# Editing a minibinder against a TNase-like protein

The starting design was a 66-residue minibinder that laid its three strands against a TNase-like domain-containing protein from Hyphomicrobiales. Every judgment of binding here came from a predicted interface, so structures and outcomes alike were computed, not measured.

Target, possibly one domain of the full protein: MRVRSLTLAGIAALLPLALLQGAKADSRETLLKMIAGPVAATVVRIVDGDTVVVVAQPWPDQSVHVAVRLRGIDTPELRSTCPSFKRAAKQAKLALAEAISPGDRVELRNIAGGKFYGRVVADLSRNDENLGDMLVDQGLAVRYDGGRRMRPPCPASS

Starting binder: QNYPEVMGFFYDKKEFEEALKEILKRGIKVKAVEGEDEDGNPMYQLELSNKDLQKLPKKLQEKLLQ

The two are predicted to dock like this:
């Protein structure tokens, strides 16, 4: 009797068990995706126009070294081989260095982590001035919402 | 005040591998992580203690802290 092939239901039961184990292991509701802040921090160094290393103190007696990627902006890369982008990158870094120095107190807000330990995306402010907004206002950064982005090609030689 | 572990970030895989070799050659515990930055670019990370950082040549220390 070919009706006995209905016993394939036992094989299907094994698949749900494996999927259920995967689902149980991923309890995303119990993990903090973002910390609203403010979190007090001290500037350690400026890496480039959109990245600053700080020592954050999120609670008493705990300090965390973090690289802060400034939220919502993009600046040219210092490692660019394009001369005009490299100059623009240096200008953005210098503008940050005029606004903050090592040892300065800053605040982090809307802090999101990623794959790398000690690297976050956040709003970074000093004296209530958002440093990302400052760079955009000075024409040294553009608004950028994250994800993969094609950057403009290097301008043709002038 | 407690100091967290030192995290060196690299975008050049050869520089990352050279730094890792130098650290391992000295018998230092190090964690190596490969991934992508916030823009989708390949990025590499080395994690080691601040005490062990000070055992490295100064030029390598500067690369890990840049």
């Amino acid at each position: 009797m070919r009706v006995r092939s209905l016993t394939l239901a036992g094989i299907a039961a094994l698949l749900p068990l494996a999927l259920l184990q995967g689902a149980k292991a991923d309890s995303r509701e119990t993990l903090l995706k973002m910390i609203a802040g403010p979190v007090a921090a001290t500037v350690v160094r400026i890496v480039d126009g959109d990245t600053v290393v700080v020592v954050a103190q999120p609670w008493p007696d705990q300090s965390v070294h973090v690289a802060v990627r400034l939220r919502g902006i993009d600046t040219p890369e210092l490692r660019s081989t394009c001369p005009s982008f490299k100059r623009a990158a240096k200008q953005a870094k210098l503008a940050l260095a005029e606004a903050i120095s090592p040892g300065d107190r800053v605040e982090l807000r809307n802090i999101a982590g990623g794959k790398f330990y000690g690297r976050v995306v956040a709003d970074l402010s000093r004296n209530d001035e958002n440093l990302g907004d400052m760079l955009v206002d000075q024409g040294l950064a553009v608004r950028y919402d994250g994800g993969r982005r094609m950057r403009p090609p290097c301008p043709a030689s002038s | 005040q407690n100091y967290p572990e030192v995290m060196g970030f690299f975008y050049d895989k050869k520089e990352f591998e050279e730094a890792l070799k130098e650290i391992l050659k000295r018998g230092i515990k190090v964690k190596a992580v490969e991934g992508e930055d916030e823009d989708g670019n390949p990025m590499y990370q080395l994690e080691l203690s601040n005490k062990d950082l000070q055992k490295l040549p100064k030029k390598l220390q500067e690369k890990l802290l840049q």

Binder Phe9, Val33, Met43 and Gln45 gathered around target Phe116, while binder Glu38 formed a salt bridge with target Arg119. The backbone of the binder's last two residues hydrogen-bonded to target Arg45. Each variant was made from the best design so far, called the parent, and compared with it.

## 1. Y11K

Binder Tyr11, in a loop, rested against target Arg79. The Y11K variant was predicted to bind about as well as the parent, which stayed. The binder shifted, and its Lys11 formed a salt bridge with target Glu77, apparently an even trade for the lost packing.

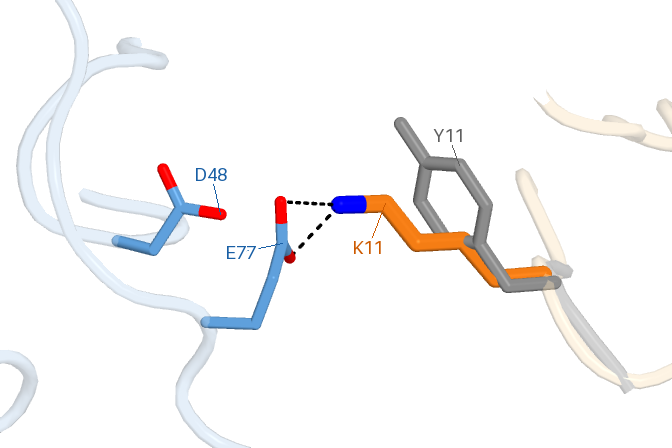
Y11K with target Asp48 and Glu77 in blue, the old side chain in gray and the new in orange, and the old binder laid onto the new pose. Throughout, dashed lines are the polar contacts of just the one model drawn; the text counts only contacts that most of the models share.

## 2. Q1L

Gln1, at the binder's N-terminus, had no steady partner. The computed verdict on Q1L was neutral, and the parent stood. Leu1 only grazed target Gln62, probably too lightly to matter.

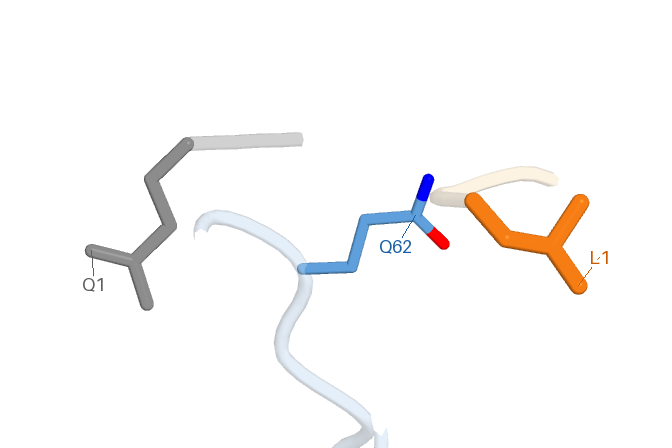
Q1L beside target Gln62, with the old binder laid onto the new pose.

## 3. E5W

Glu5, in the binder's first strand, made no consistent target contact. E5W had little effect on predicted binding and was not adopted. The variant could not be placed reliably on the target, so contacts offered no explanation.

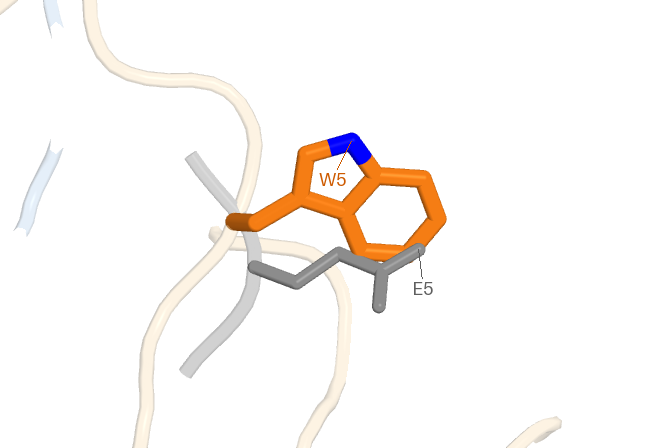
Close-up of the binder's E5W edit.

## 4. N2H/V33L/G35K/N41Q

In the binder's second strand, Val33 leaned on target Phe116 and Gly35 brushed it. Loop residue Asn2 skimmed target Asp61, Gln62 and Ser63, and third-strand Asn41 just reached target Arg79.

Following these edits, predicted binding was reduced, and the parent was retained. No trustworthy pose emerged. Larger side chains may have crowded target Phe116, but no single edit could be blamed.

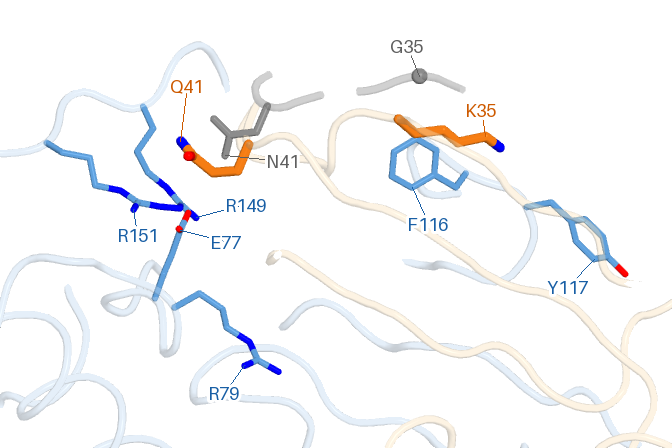
G35K and N41Q with target residues including Arg79, Phe116 and Tyr117.

## 5. Q1L/D39Q/N41D/E47T

Binder Asp39, in a loop, paired with target Arg69 but also sat near the target's acidic Asp74 and Glu77. Binder Gln1 was free, while Asn41 and Glu47 in the third strand lightly touched target Arg79 and Tyr117, respectively.

This variant's modelled binding was stronger than the parent's, and all four edits were carried forward. Gln39 lay against target Tyr144 and Arg149, hydrogen-bonding to the latter, and Asp41 made salt bridges with target Arg79 and Arg151. Leu1 met target Val55, binder Thr47 had no steady partner, and binder Glu36 gained a salt bridge with target Lys115. Moving a negative charge from an acidic neighborhood to a basic one plausibly helped, though the credit could not be divided.

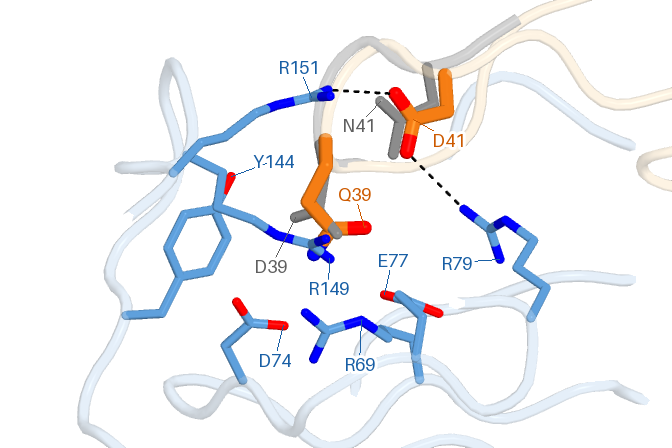
D39Q and N41D among target Arg69, Asp74, Glu77, Arg79, Tyr144, Arg149 and Arg151.

## 6. M7S

Met7, in the binder's first strand, contacted target His65, Tyr117 and Gly118. Against the parent, M7S ranked higher for predicted binding and was kept. Ser7 only brushed target His65 and Tyr117, but binder Val6 now settled against that histidine. The smaller side chain may have let the strand seat more comfortably.

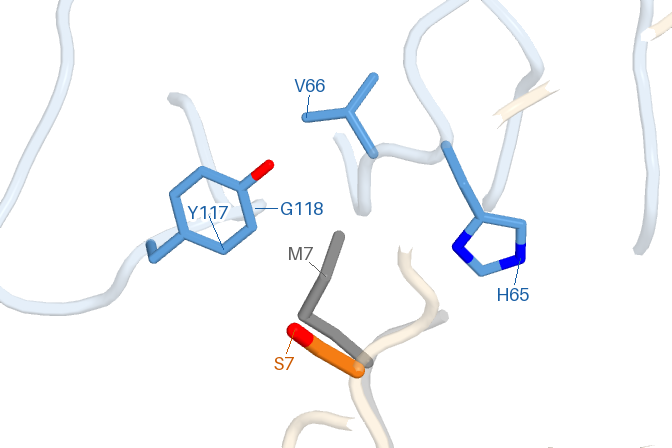
M7S near target His65, Val66, Tyr117 and Gly118.

## 7. E5Q/E36R/D37R/L64W

Binder Glu5 by now lay against target Tyr117 and hydrogen-bonded to it. In the second strand, Glu36 paired with target Lys115 and Asp37 grazed target Phe116, while helical Leu64 skimmed target Arg45.

The variant was predicted to bind far worse and was dropped. In a shifted pose, Gln5 lost its hydrogen bond, Arg36 lost the salt bridge and Trp64 had no steady contact. Arg37 paired with target Glu77 but sat near target Arg79 and Arg149. Binder Ser7 and Glu34 gained hydrogen bonds, while Leu1 and Val6 lost their packing. Adding positive charge against so basic a surface was a likely liability.

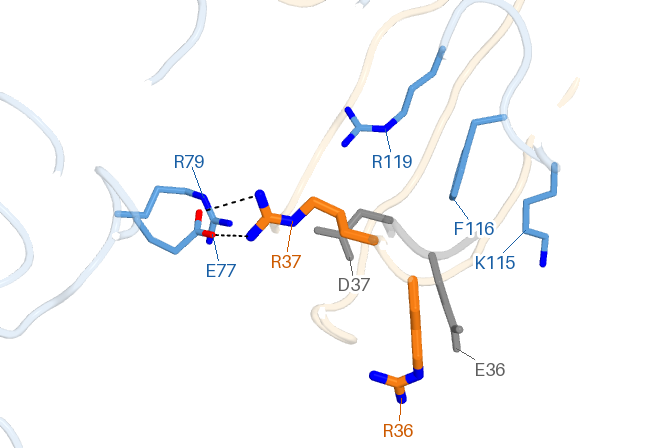
E36R and D37R with target Glu77, Arg79, Lys115, Phe116 and Arg119.

## 8. L1Q/E5A/V6G/Q39D

Binder Leu1, Glu5 and Val6 touched target Val55, Tyr117 and His65, respectively, and binder Gln39 rested on target Tyr144 and Arg149.

The computed verdict was a large loss, leaving the parent in place. The pose moved, Gln1 made no steady contact and binder Tyr3 lost its packing, although Ala5 and the Gly6 backbone found new partners. Asp39 formed salt bridges with target Arg69 and Arg149 but approached target Asp50, Asp74 and Glu77. Charge repulsion and a loosened N-terminal segment may both have contributed.

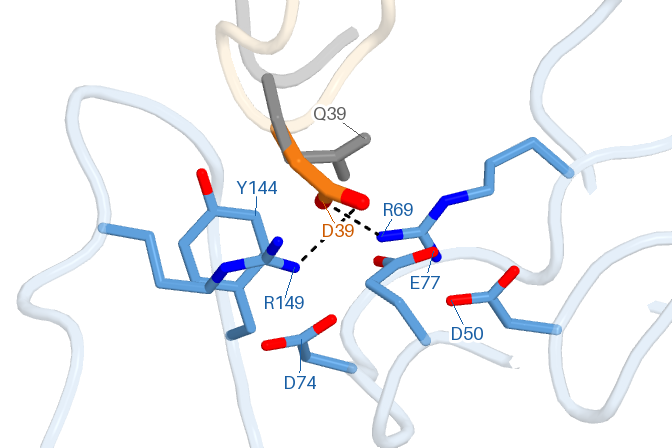
Q39D among target Asp50, Arg69, Asp74, Glu77, Tyr144 and Arg149.

## 9. Q45A

Gln45, in the binder's third strand, pressed on target Phe116 and hydrogen-bonded to the backbone of target Tyr117. Q45A improved predicted binding and joined the parent. Ala45 kept the phenylalanine contact, and binder Ser7 now bonded to that tyrosine's backbone. Trimming the glutamine seemingly made room for the serine to take over.

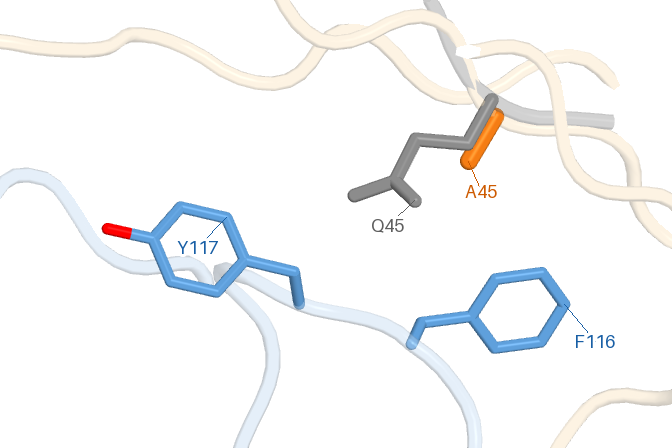
Q45A beside target Phe116 and Tyr117.

## 10. N2S/E5W

Binder Asn2 grazed target Ser63, and binder Glu5 held target Tyr117 through packing and a hydrogen bond. Following N2S/E5W, modelled binding was enhanced, and both edits were kept.

Ser2 made the same faint contact, while Trp5 lay against target Tyr117 without the hydrogen bond. Aromatic packing was a plausible benefit. Still, E5W alone had been neutral in the starting design, so either the changed surroundings or N2S presumably mattered.

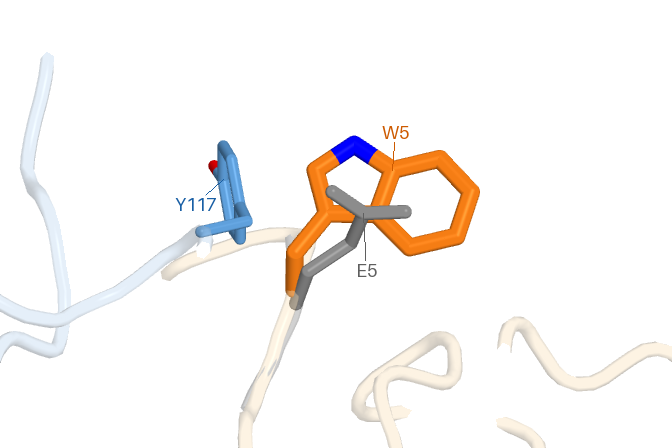
E5W beside target Tyr117.

## 11. F9D

Phe9, in the binder's first strand, nestled against target Phe116, Gly118 and Arg119. The F9D variant's predicted binding was far weaker than the parent's, and it was discarded. Its placement was uncertain, but a small charged group probably could not replace a ring in this hydrophobic cluster, even with an arginine nearby.

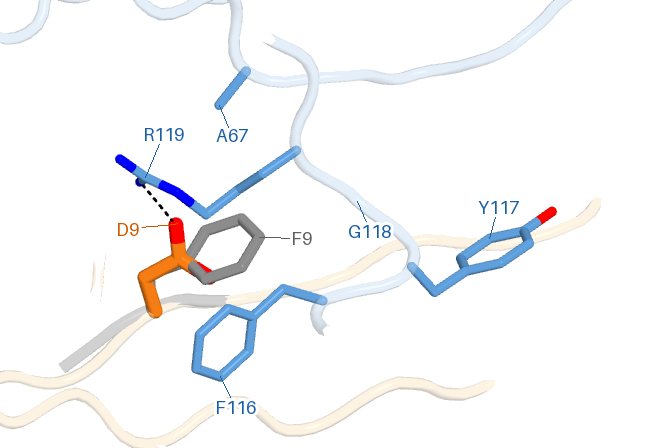
F9D with target Ala67, Phe116, Tyr117, Gly118 and Arg119.

## 12. Y3M/V33L/G35A/D37N

Tyr3, in the binder's N-terminal loop, covered target Val55, Ser63 and His65. Binder Val33 leaned on target Phe116. More faintly, binder Gly35 touched target Lys115 and Phe116, and binder Asp37 touched target Arg79 and Arg119.

Compared with the parent, this variant ranked far lower for predicted binding and was set aside. Met3 moved to target Tyr117, and Leu33, Ala35 and, marginally, Asn37 met target Phe116. Binder Leu1 and Val6 lost their packing, and Gln39 traded target Tyr144 for Arg69. Loss of the N-terminal grip was one possible cause, and extra bulk in the second strand another.

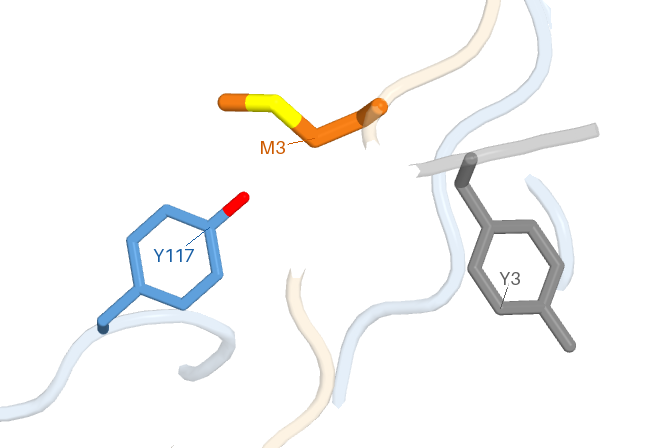
Y3M and target Tyr117, with the old binder laid onto the new pose.

## 13. S7M

Binder Ser7 hydrogen-bonded to the backbone of target Tyr117. The S7M variant was predicted to bind far worse, so serine stayed. There was no dependable pose, but methionine adds bulk and lacks the hydroxyl for that bond, a likely explanation that agreed with the earlier M7S result.

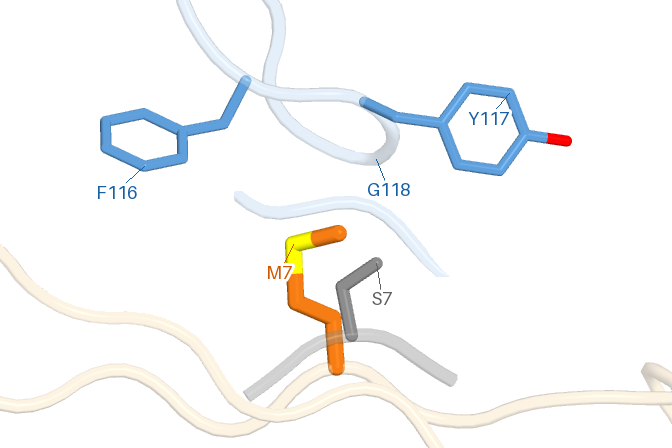
S7M near target Phe116, Tyr117 and Gly118.

## 14. P4H/V33F

Binder Pro4, in the N-terminal loop, skimmed target Ser63, and binder Val33 sat against target Phe116. The predicted verdict was a loss, and neither edit was kept. His4 found no steady partner, and Phe33 still touched target Phe116, but binder Phe9 lost contact with target Gly118. The larger ring may have disturbed the cluster, or removing proline may have loosened the loop.

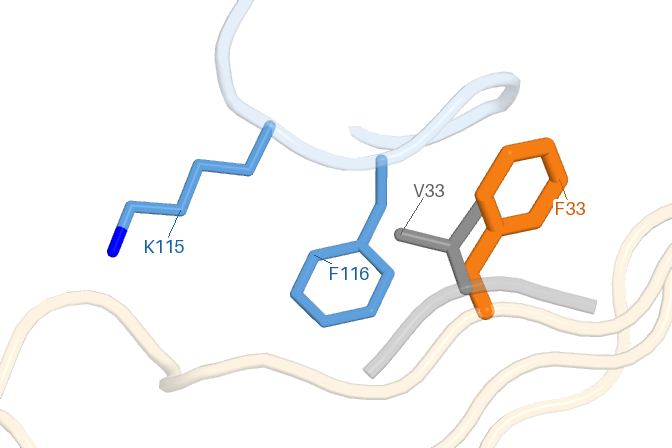
V33F beside target Lys115 and Phe116.

## 15. Y3T

Binder Tyr3 spanned target Val55, Ser63 and His65. Y3T greatly weakened predicted binding and was rejected. Thr3 made no lasting contact, and binder Leu1 came away from target Val55. This lone edit suggested that the tyrosine ring anchored the N-terminus across a patch too wide for threonine.

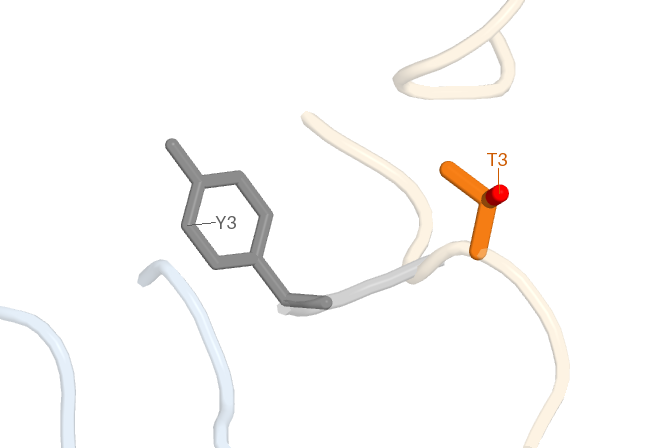
Y3T, with the old binder laid onto the new pose.

## 16. G35L

Binder Gly35 lay just within reach of target Lys115 and Phe116. Following G35L, computed binding was sharply reduced, and glycine was retained. The variant had no reliable pose. Most likely, the target loop passed too close to the second strand to admit a leucine.

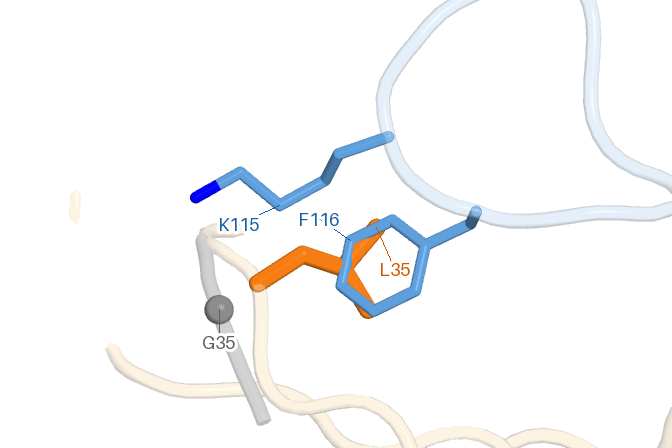
G35L with target Lys115 and Phe116, the variant laid onto the parent's pose.

## 17. Y3L/W5Y

Binder Tyr3 rested on target Val55, Ser63 and His65, and binder Trp5 on target Tyr117. This variant's modelled binding was much weaker than that of the parent, which stayed. Tyr5 preserved the aromatic contact, whereas Leu3 had no steady partner. Together with Y3T, that pointed toward position 3, without clearing W5Y.

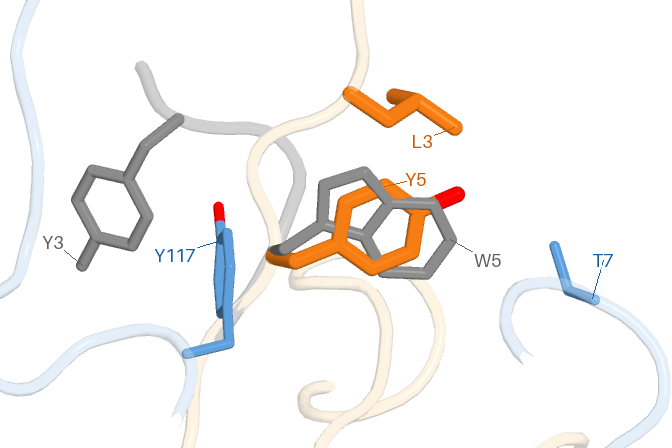
Y3L/W5Y with target Thr7 and Tyr117, the old binder laid onto the new pose.

## 18. Q39N

Binder Gln39 lay against target Tyr144 and Arg149. Set against the parent, Q39N ranked about equally for predicted binding, so glutamine remained. Asn39 still touched target Arg149 and hydrogen-bonded to target Arg69 and Glu77, while binder Phe9 lost target Gly118. Either neutral amide seemed to suit this region of mixed charge.

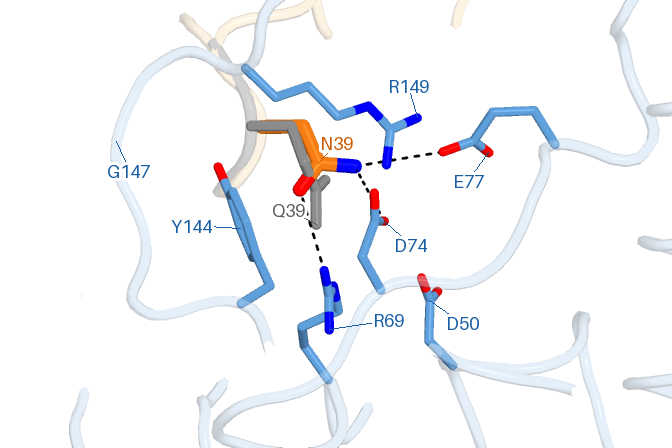
Q39N with target residues including Arg69, Glu77, Tyr144 and Arg149.

## 19. Y3H/W5H/S7Q/D37Q

Binder Tyr3 covered target Val55, Ser63 and His65, binder Trp5 and Ser7 held target Tyr117, and binder Asp37 grazed target Arg79 and Arg119. The variant was predicted to bind far worse and was not kept. Without a credible pose the cause remained open, although three established contact residues had been replaced at once.

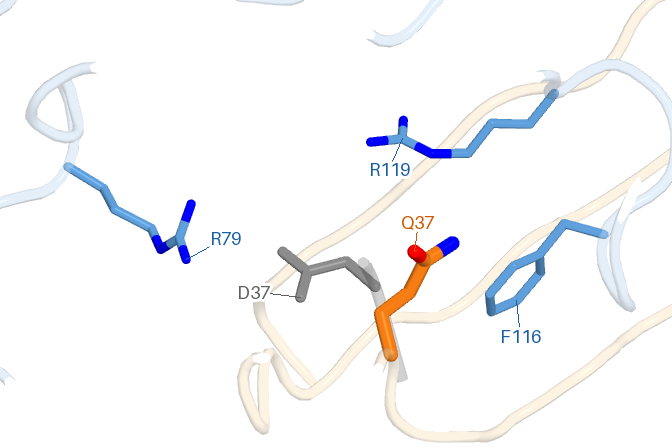
D37Q with target Arg79, Phe116 and Arg119, the variant laid onto the parent's pose.

## The best design and what the target wants

The best design was variant 10, carrying Q1L/N2S/E5W/M7S/D39Q/N41D/Q45A/E47T. Its predicted binding was far better than the starting design's, and its interface was modelled with confidence.

Final binder: LSYPWVSGFFYDKKEFEEALKEILKRGIKVKAVEGEDEQGDPMYALTLSNKDLQKLPKKLQEKLLQ

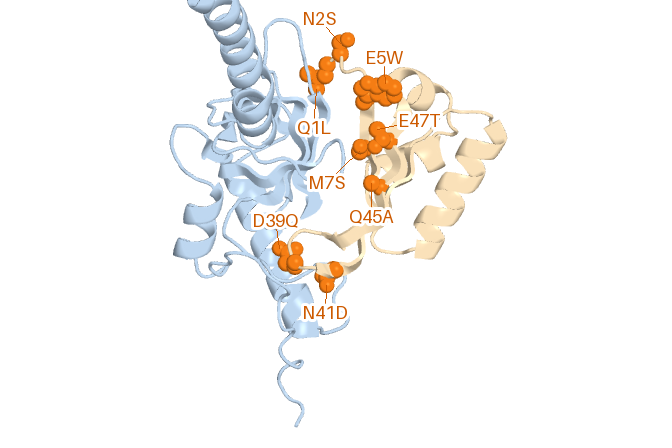
The final complex, with the target pale blue, the binder pale orange and side chains that differ from the start as orange spheres.

The predictions favor a hydrophobic cradle for target Phe116, built from binder Phe9, Val33, Met43 and Ala45. Small residues suit this region: alanine at 45, glycine at 35 and serine at 7, which bonds to the backbone of target Tyr117. They also favor Tyr3, supported by Leu1 and Val6, on the patch around target Val55 and His65. Binder Trp5 fits against target Tyr117, though its own benefit was never isolated.

On the polar side, they favor a neutral amide at binder position 39, with Glu38 facing target Arg119 and Asp41 facing target Arg79 and Arg151. Single edits argue against aspartate at 9, methionine at 7, leucine at 35 and threonine at 3. Combined edits warn, less certainly, against an acid at 39, arginines at 36 and 37, and extra bulk at 33.